Substitutions in a minibinder against a Burkholderiaceae phosphopantetheine-binding protein

The target is a phosphopantetheine-binding protein from Burkholderiaceae: MKAAIRTILSEVARLDVPVESLDDQADLYAAGLSSLATVHVMLAMENTLGIEIPDRLLTRQLFRSISSLAAAAEQIKQEQEAA

The starting design is a 94-residue minibinder: SNKARLRRKAKRKRRKRKILKLAKEFAESAYDLVMRLLEKAKKAYAVAPEEAVETARDYVEFLAELARRIKEAGPGDPEAVVKAVAEVKREFLN

Predicted complex (target, then binder):
Amino acid sequence: MKAAIRTILSEVARLDVPVESLDDQADLYAAGLSSLATVHVMLAMENTLGIEIPDRLLTRQLFRSISSLAAAAEQIKQEQEAA
Amino acid sequence: SNKARLRRKAKRKRRKRKILKLAKEFAESAYDLVMRLLEKAKKAYAVAPEEAVETARDYVEFLAELARRIKEAGPGDPEAVVKAVAEVKREFLN
């Protein structure tokens, strides 16, 4: 999951630093993630990972790190498979 | 087909709902967010192929109305932005 998230970020997030230079817990807002980029990342996650992010998870915290994005994506996939 | 058309309409509605959610999450900068989305949407509309023109136009109209509502409510006031987002949600998604 984290590798897929890193690919998405490299393609759409337009961060101030290379995604490769960030550890999994690095604050993406501090790395230059804009509010516009959160929309692009959300859409790219849904399209690439085949998930629909529920409104309750679309929070400022979702986009804080690679780990937070990956954890949310894993949770959503498990919930979609259980349904 | 009618089934494909309904799926596209539902997808447009989900996209709008999620944009409204993020505008509310980032209320302090929501006007800038929406204006940047609108700029991108206008560029996409200008070059949209025939099969995508209606979807592109619908998105531009939504973003333009959301931007107007935020500007009128007070773009620097997060509570006013939240109210404007709620009004647009009621009018455009119901």

The site on the target is largely helical. Its hydrophobic part includes Leu36, Val39, Met42, Leu58 and Phe63. Alongside lie the acidic Glu46, Glu52 and Asp55, the polar Tyr29, Ser35, Thr38, His40 and Thr59, and the basic Arg60. The binder meets this surface with its first helix, the following loop and its second helix. Nothing here has been assayed, so all structures and effects on binding are a model's predictions.

Q: Would you expect R14H/F26Q to help the starting design engage the target?

A: No, it is predicted to hinder engagement severely. In the binder's first helix, Arg14 forms a salt bridge with target Glu52, while Phe26 in its loop rests against target Tyr29, Ser35, Thr38 and Arg60. The variant cannot be placed reliably. Histidine is mostly uncharged and glutamine lacks an aromatic face, so either substitution could be responsible.

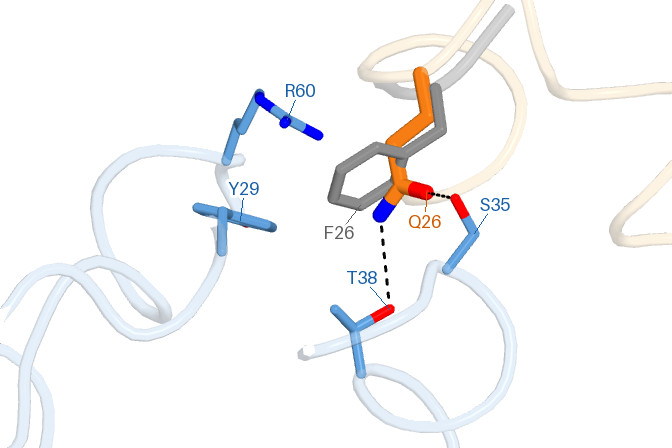
F26Q is shown with the old side chain in gray, the new one in orange, and target Tyr29, Ser35, Thr38 and Arg60 in blue. Throughout, dashed lines are the polar contacts of just the one model drawn; some don't hold up in repeat predictions, and the text doesn't count them.

Q: Is this binder improved by K24L/K40E?

A: It appears not; predicted binding worsens greatly. Lys24 in the binder's first helix has no lasting contact with the target, and Lys40 in its second lies against target His40. No dependable complex emerges, and those contacts do not explain why.

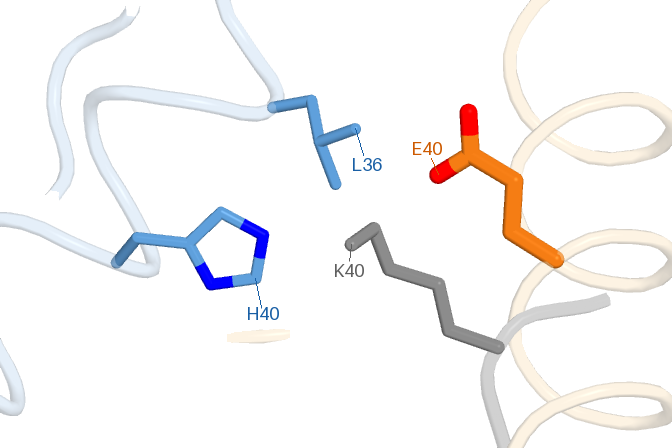
K40E is shown near target Leu36 and His40, with the variant overlaid on the earlier design's pose.

Q: In what direction, if any, would K18Y/L37H move binding to the target?

A: Steeply downward in the prediction, with no clear binding arrangement. Binder Lys18 lays its carbon chain against target Met42 and Leu58 and pairs its charge with Glu46 and Glu52. Tyrosine cannot supply that charge. Binder Leu37 touches target Leu36 and Val39, greasy neighbors that probably suit histidine less well.

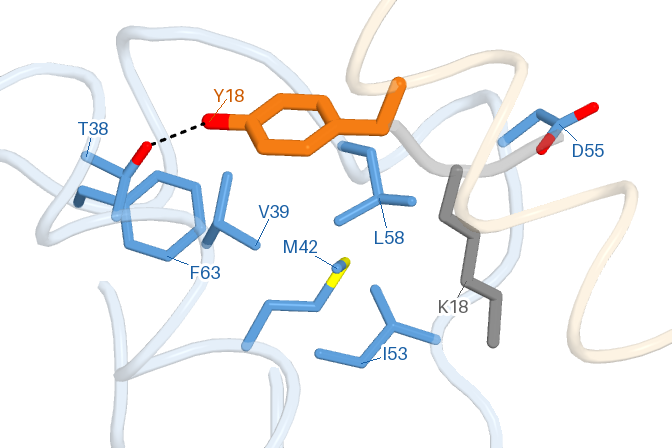
K18Y is shown among target Thr38, Val39, Met42, Ile53, Asp55, Leu58 and Phe63.

Q: Does the E25I/K40L variant outperform the best design so far at binding?

A: No, it is computed to underperform by a wide margin. Glu25, ending the binder's first helix, leans on target Thr59 and hydrogen-bonds to Arg60 through both backbone and side chain. Isoleucine cannot make the side-chain bond, and leucine puts a nonpolar group by target His40. Either may matter, but the variant's placement is too uncertain to tell.

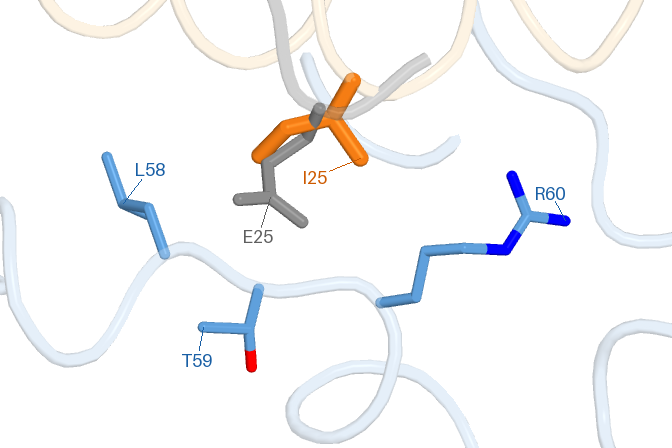
E25I is shown beside target Leu58, Thr59 and Arg60.

Q: Does the K21W/K40L variant represent an improvement in binding to the target?

A: No, a large predicted regression, without a trustworthy complex. Lys21 in the binder's first helix touches target Leu58 and hydrogen-bonds to its backbone. Tryptophan may be too bulky there, although K40L is present again and could share the blame. The starting design remains the best design so far.

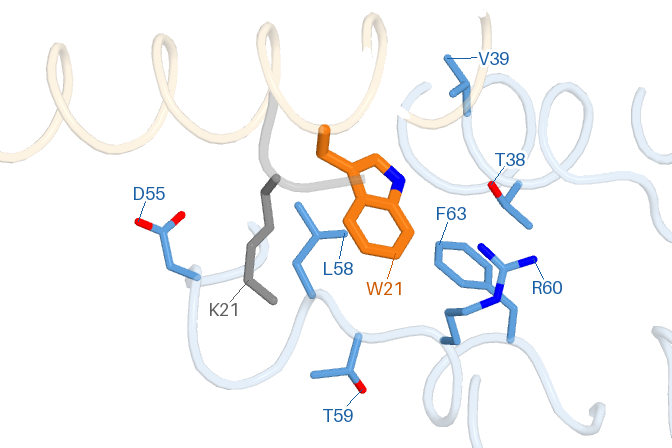
K21W is shown with target Thr38, Val39, Asp55, Leu58, Thr59, Arg60 and Phe63.

Q: Would you expect K21I/K40E to help this binder engage the target?

A: Yes, it is predicted to help. Binder Ile21 gives up lysine's hydrogen bond but sits against both target Asp55 and Leu58. Binder Glu40 touches target Leu36 and hydrogen-bonds to His40, which lysine merely lay against. A compact nonpolar side chain and a partner for the histidine plausibly outweigh the losses elsewhere: binder Arg17's salt bridge to target Glu52 and binder Leu22's contact with target Leu58.

Recall that K40E fares badly alongside K24L, so it is no guarantee of a gain, and neither substitution is tested alone. Both are carried forward in the new best design so far.

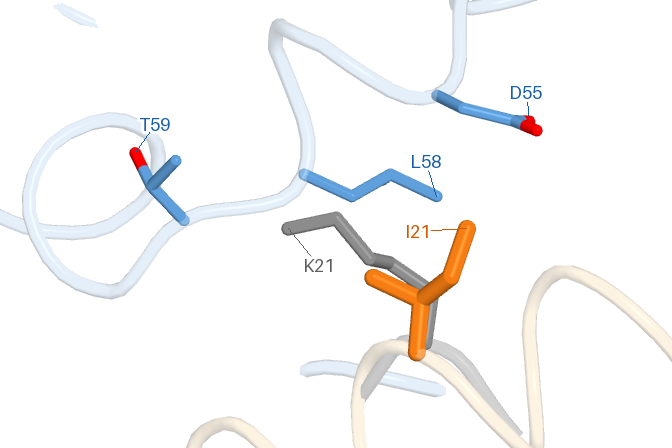
K21I is shown beside target Asp55, Leu58 and Thr59.

Q: Is this binder, now carrying K21I/K40E, improved by R17H/E25W?

A: It appears not; modelled binding worsens sharply. In the binder's first helix, His17 keeps only a hydrogen bond to target Asp55, where arginine makes a salt bridge. Binder Trp25 lies on target Leu58 and Thr59 but loses glutamate's bonds to Arg60. The binder's loop suffers too: Phe26 leaves target Tyr29 and Arg60, and Glu28 loses its salt bridge to that arginine. Losing the hold around Arg60 is a likely cause.

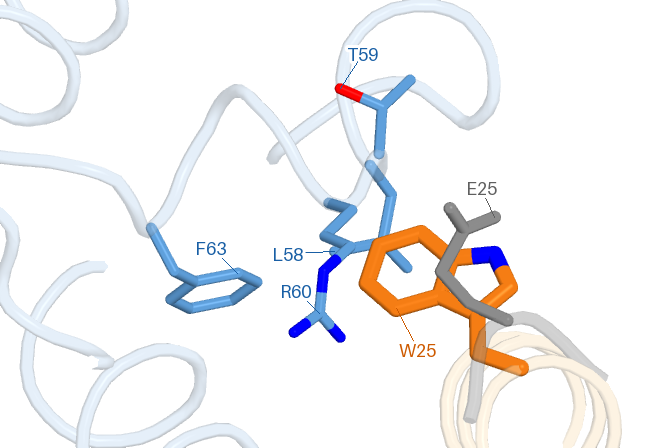
E25W is shown with target Leu58, Thr59, Arg60 and Phe63.

Q: In what direction, if any, would E28Q/L33D move binding to the target?

A: Far downward, the model predicts, and it finds no convincing placement. Glutamine removes the charge that the binder's loop residue Glu28 offers target Arg60. Leu33, in the binder's second helix, covers target Ser35 and Leu36, and burying an aspartate beside that leucine would probably be costly.

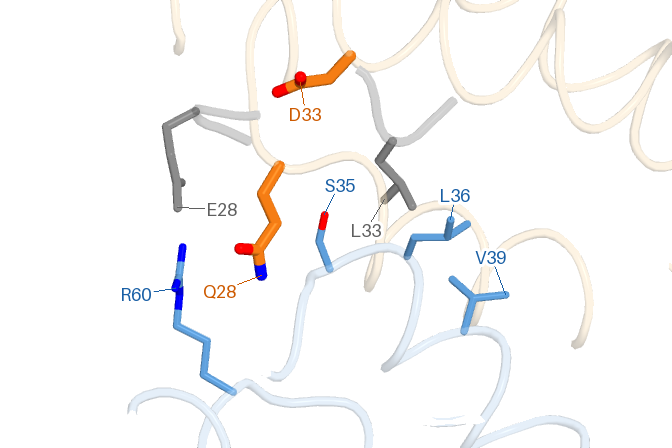
E28Q/L33D is overlaid on the earlier design's pose, near target Ser35, Leu36, Val39 and Arg60.

Q: Does the I21M/E28I variant outperform the best design so far at binding?

A: No, it is expected to fall far short. Binder Met21 touches target Asp55 and Leu58 just as isoleucine does, whereas binder Ile28 loses the salt bridge to target Arg60 and finds no stable replacement. That points toward position 28, though methionine's greater flexibility could also carry a cost.

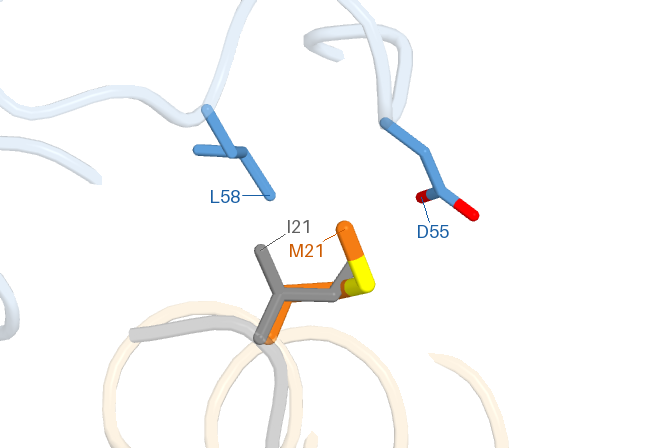
I21M is shown next to target Asp55 and Leu58.

Q: Does the R14E/L22A variant represent an improvement in binding to the target?

A: No, a major regression in predicted binding, with the complex left unresolved. Leu22 in the binder's first helix nestles against target Val39, Met42 and Phe63, and alanine would likely leave a hollow there. Meanwhile, R14E replaces the positive partner of target Glu52 with a charge that should repel it.

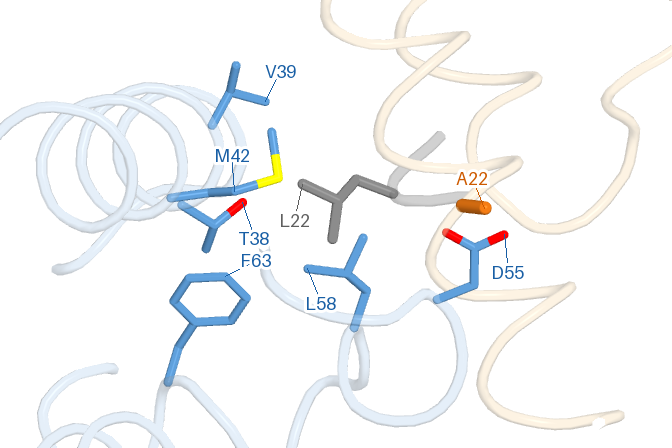
L22A is overlaid on the earlier design's pose, among target Thr38, Val39, Met42, Asp55, Leu58 and Phe63.

Q: Would you expect E25D/L33T to help this binder engage the target?

A: No, it is predicted to hinder engagement greatly. Aspartate keeps binder Glu25's charge but may be too short to reach the backbone of target Arg60. Threonine offers less nonpolar surface than binder Leu33 for covering target Leu36. Both ideas are inferences from the old contacts, since the variant has no reliable fit.

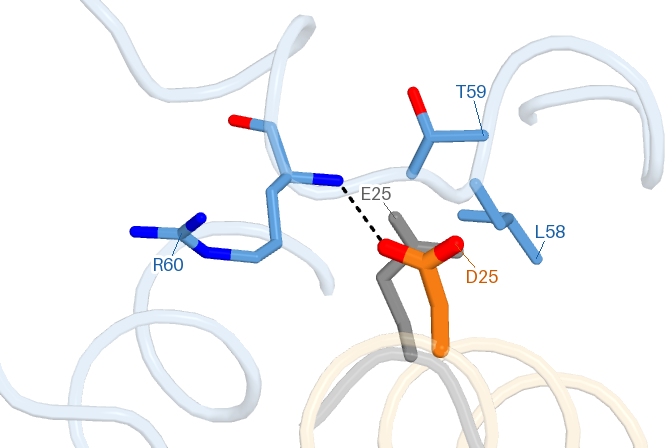
E25D is shown near target Leu58, Thr59 and Arg60.

Q: Is this binder improved by I21R/E40D?

A: It appears not; computed binding worsens. Binder Arg21 still touches target Leu58 and hydrogen-bonds to the backbones of Asp55 and Leu58. Binder Asp40, however, only grazes target His40, losing glutamate's hydrogen bond and its contact with Leu36. Reach seems to matter at position 40, and the new hydrogen bonds at 21 do not rescue the design.

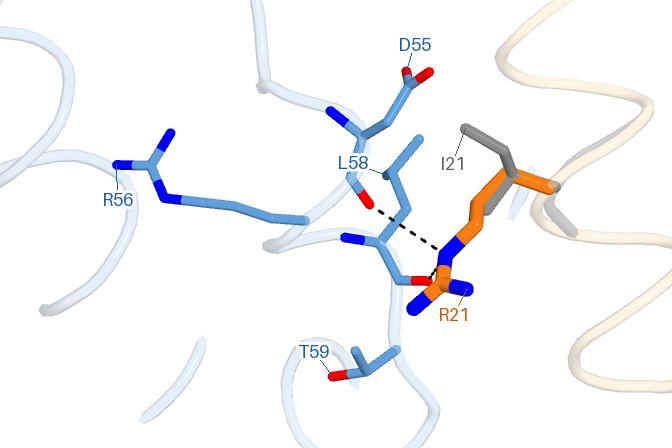
I21R is shown with target Asp55, Arg56, Leu58 and Thr59.

Q: In what direction, if any, would L22W/E28Q move binding to the target?

A: Strongly downward, by prediction. Binder Trp22 keeps contact with target Val39 and hydrogen-bonds to Thr38, but misses Met42 and Phe63. Binder Gln28 no longer holds target Arg60. Elsewhere, binder Arg17 gains a salt bridge to target Glu52 while packing less against Asp55, and binder Phe26 leaves target Tyr29. Poorer hydrophobic fit and the loop's lost charge probably both contribute.

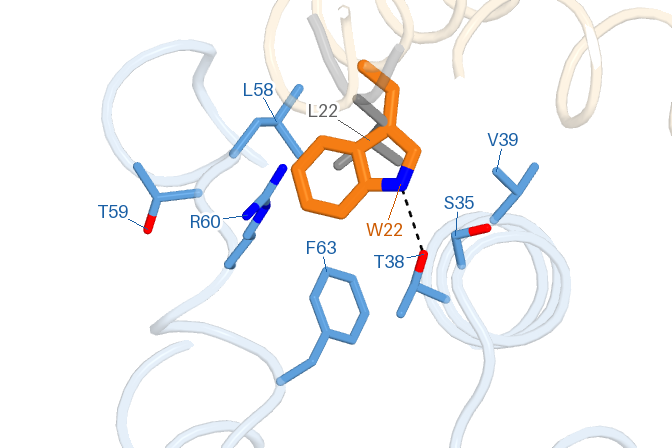
L22W is shown among target Ser35, Thr38, Val39, Leu58, Thr59, Arg60 and Phe63.

Q: Does the R14Y/L22W variant outperform the best design so far at binding?

A: No, it underperforms heavily in the model. Binder Tyr14 touches target Glu46 and Glu52 and hydrogen-bonds to the former, but forfeits arginine's salt bridge. Binder Trp22 now meets target Thr38, Leu58, Thr59 and Phe63, missing Val39 and Met42. Binder Lys18 trades a salt bridge with target Glu46 for one with Asp55, and binder Phe26 leaves target Thr38. In neither design does tryptophan reach Met42, which suggests that it cannot sit where leucine does.

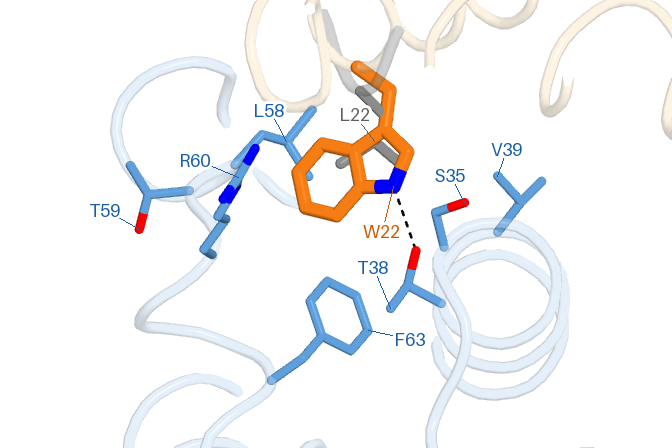
L22W in this variant is shown with target Ser35, Thr38, Val39, Leu58, Thr59, Arg60 and Phe63.

Q: Does the I21L/E40R variant represent an improvement in binding to the target?

A: No, a predicted regression. Binder Leu21 retains contact with target Asp55 but loses Leu58. Binder Arg40 lies against target His40 and still hydrogen-bonds to it, but loses Leu36. Each substitution gives up a target leucine, so shape may count even when the residue stays hydrophobic or the hydrogen bond survives.

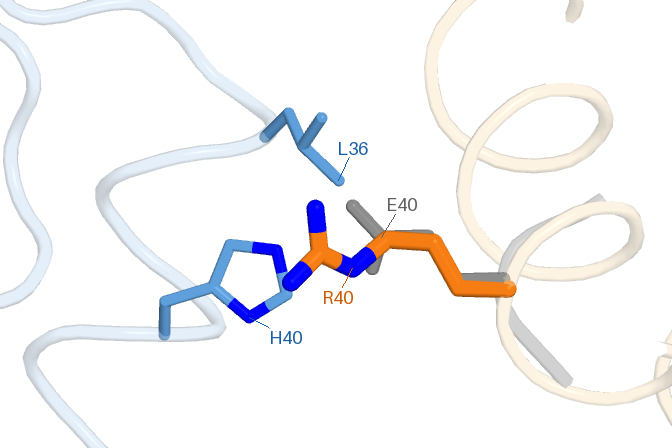
E40R is shown beside target Leu36 and His40.

Q: Would you expect F26W/L37Y to help this binder engage the target?

A: No, the prediction is much poorer engagement, with no settled orientation. Both substitutions enlarge binder residues that are already in contact: Phe26 with target Tyr29, Ser35, Thr38 and Arg60, and Leu37 with target Leu36 and Val39. Crowding at either place is a reasonable guess.

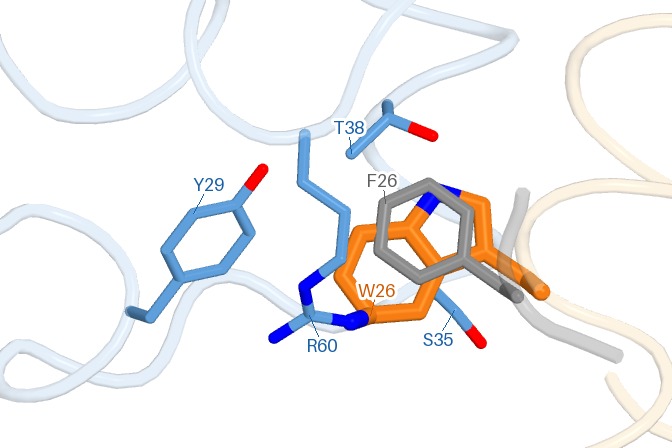
F26W is shown with target Tyr29, Ser35, Thr38 and Arg60.

Q: Is this binder improved by R14H/L22Q?

A: It appears not; predicted binding is far weaker. Binder His14 hydrogen-bonds to target Glu46 and touches Glu52, without the salt bridge. Binder Gln22 hydrogen-bonds to target Thr38 and keeps Val39, but abandons Met42 and Phe63. Binder Arg17 also loses its packing against target Asp55. Once more, new hydrogen bonds seem poor compensation for charge pairing and hydrophobic contact.

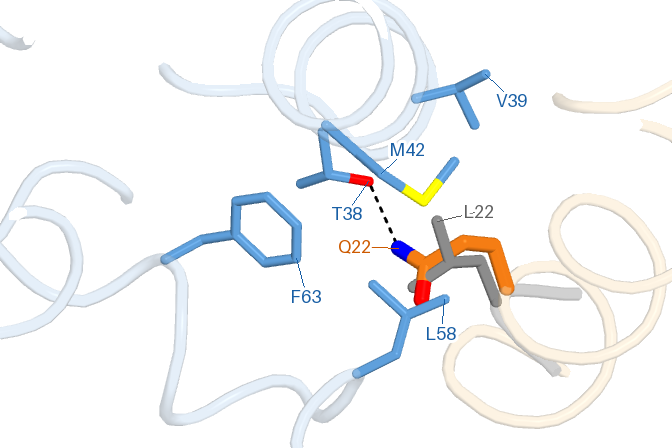
L22Q is shown among target Thr38, Val39, Met42, Leu58 and Phe63.

Q: In what direction, if any, would L33M/R36G move binding to the target?

A: Upward, the model predicts. In the binder's second helix, Met33 keeps leucine's contacts with target Ser35 and Leu36 and also reaches Val39. Binder Gly36 scarcely brushes target Leu36, on which the arginine rests. Elsewhere, binder Ser29 gains a hydrogen bond to target Ser35, binder Leu22 regains target Leu58, and binder Lys18 pairs with target Glu52.

Methionine's reach, the removal of a bulky arginine, or both may let the binder settle more closely. The pair joins K21I/K40E in the new best design so far.

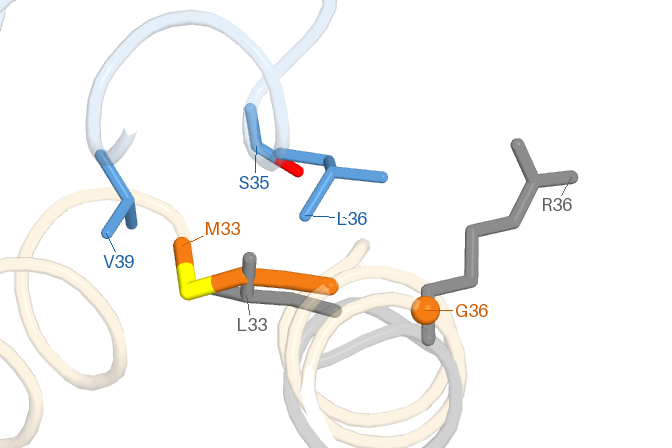
L33M/R36G is shown near target Ser35, Leu36 and Val39.

Q: Does the F26T/E28W variant outperform the best design so far at binding?

A: No, it is predicted to underperform. Binder Thr26 touches and hydrogen-bonds to target Ser35, but lacks the ring's contacts with Tyr29, Thr38 and Arg60. Binder Trp28 finds no lasting partner in place of the salt bridge, and binder Glu25 loses part of its hold on target Arg60. The loop's looser grip on that arginine probably contributes, and neither substitution is kept.

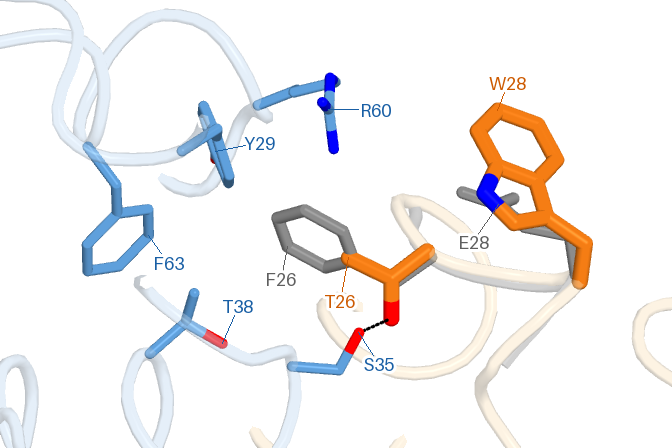
F26T/E28W is shown with target Tyr29, Ser35, Thr38, Arg60 and Phe63.

The best design overall carries K21I/L33M/R36G/K40E. Its interface is modelled with confidence, and it is predicted to bind far better than the starting design.

Its sequence is: SNKARLRRKAKRKRRKRKILILAKEFAESAYDMVMGLLEEAKKAYAVAPEEAVETARDYVEFLAELARRIKEAGPGDPEAVVKAVAEVKREFLN

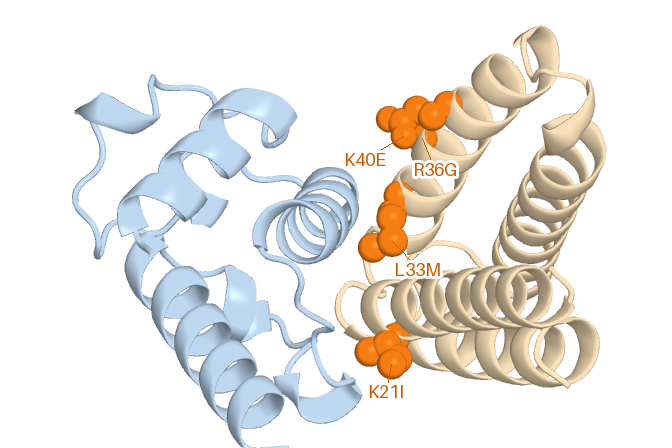
The whole final complex is shown with the target in pale blue, the binder in pale orange, and the side chains that differ from the start as orange spheres.

What, then, does this target want from a binder? The predictions favor positive side chains along the binder's first helix, with Arg14, Arg17 and Lys18 facing the acidic patch of target Glu46, Glu52 and Asp55. Over the hydrophobic surface they favor medium-sized nonpolar residues: binder Ile21 on target Leu58, binder Leu22 among target Val39, Met42, Leu58 and Phe63, and binder Met33 and Leu37 over target Leu36 and Val39. Around target Arg60 they favor the binder's Glu25, Phe26 and Glu28, an aromatic ring flanked by long acidic side chains. Binder Glu40, in company with Ile21, suits target His40, and binder position 36 can be as small as glycine when Met33 is present.

The predictions disfavor designs that remove those charges, shorten the glutamates at 25 or 40, put small or polar residues at 22, 33 or 37, or bring large aromatic rings into the interface. Because every design changes two positions together, these preferences are firmer for the combinations than for any single residue.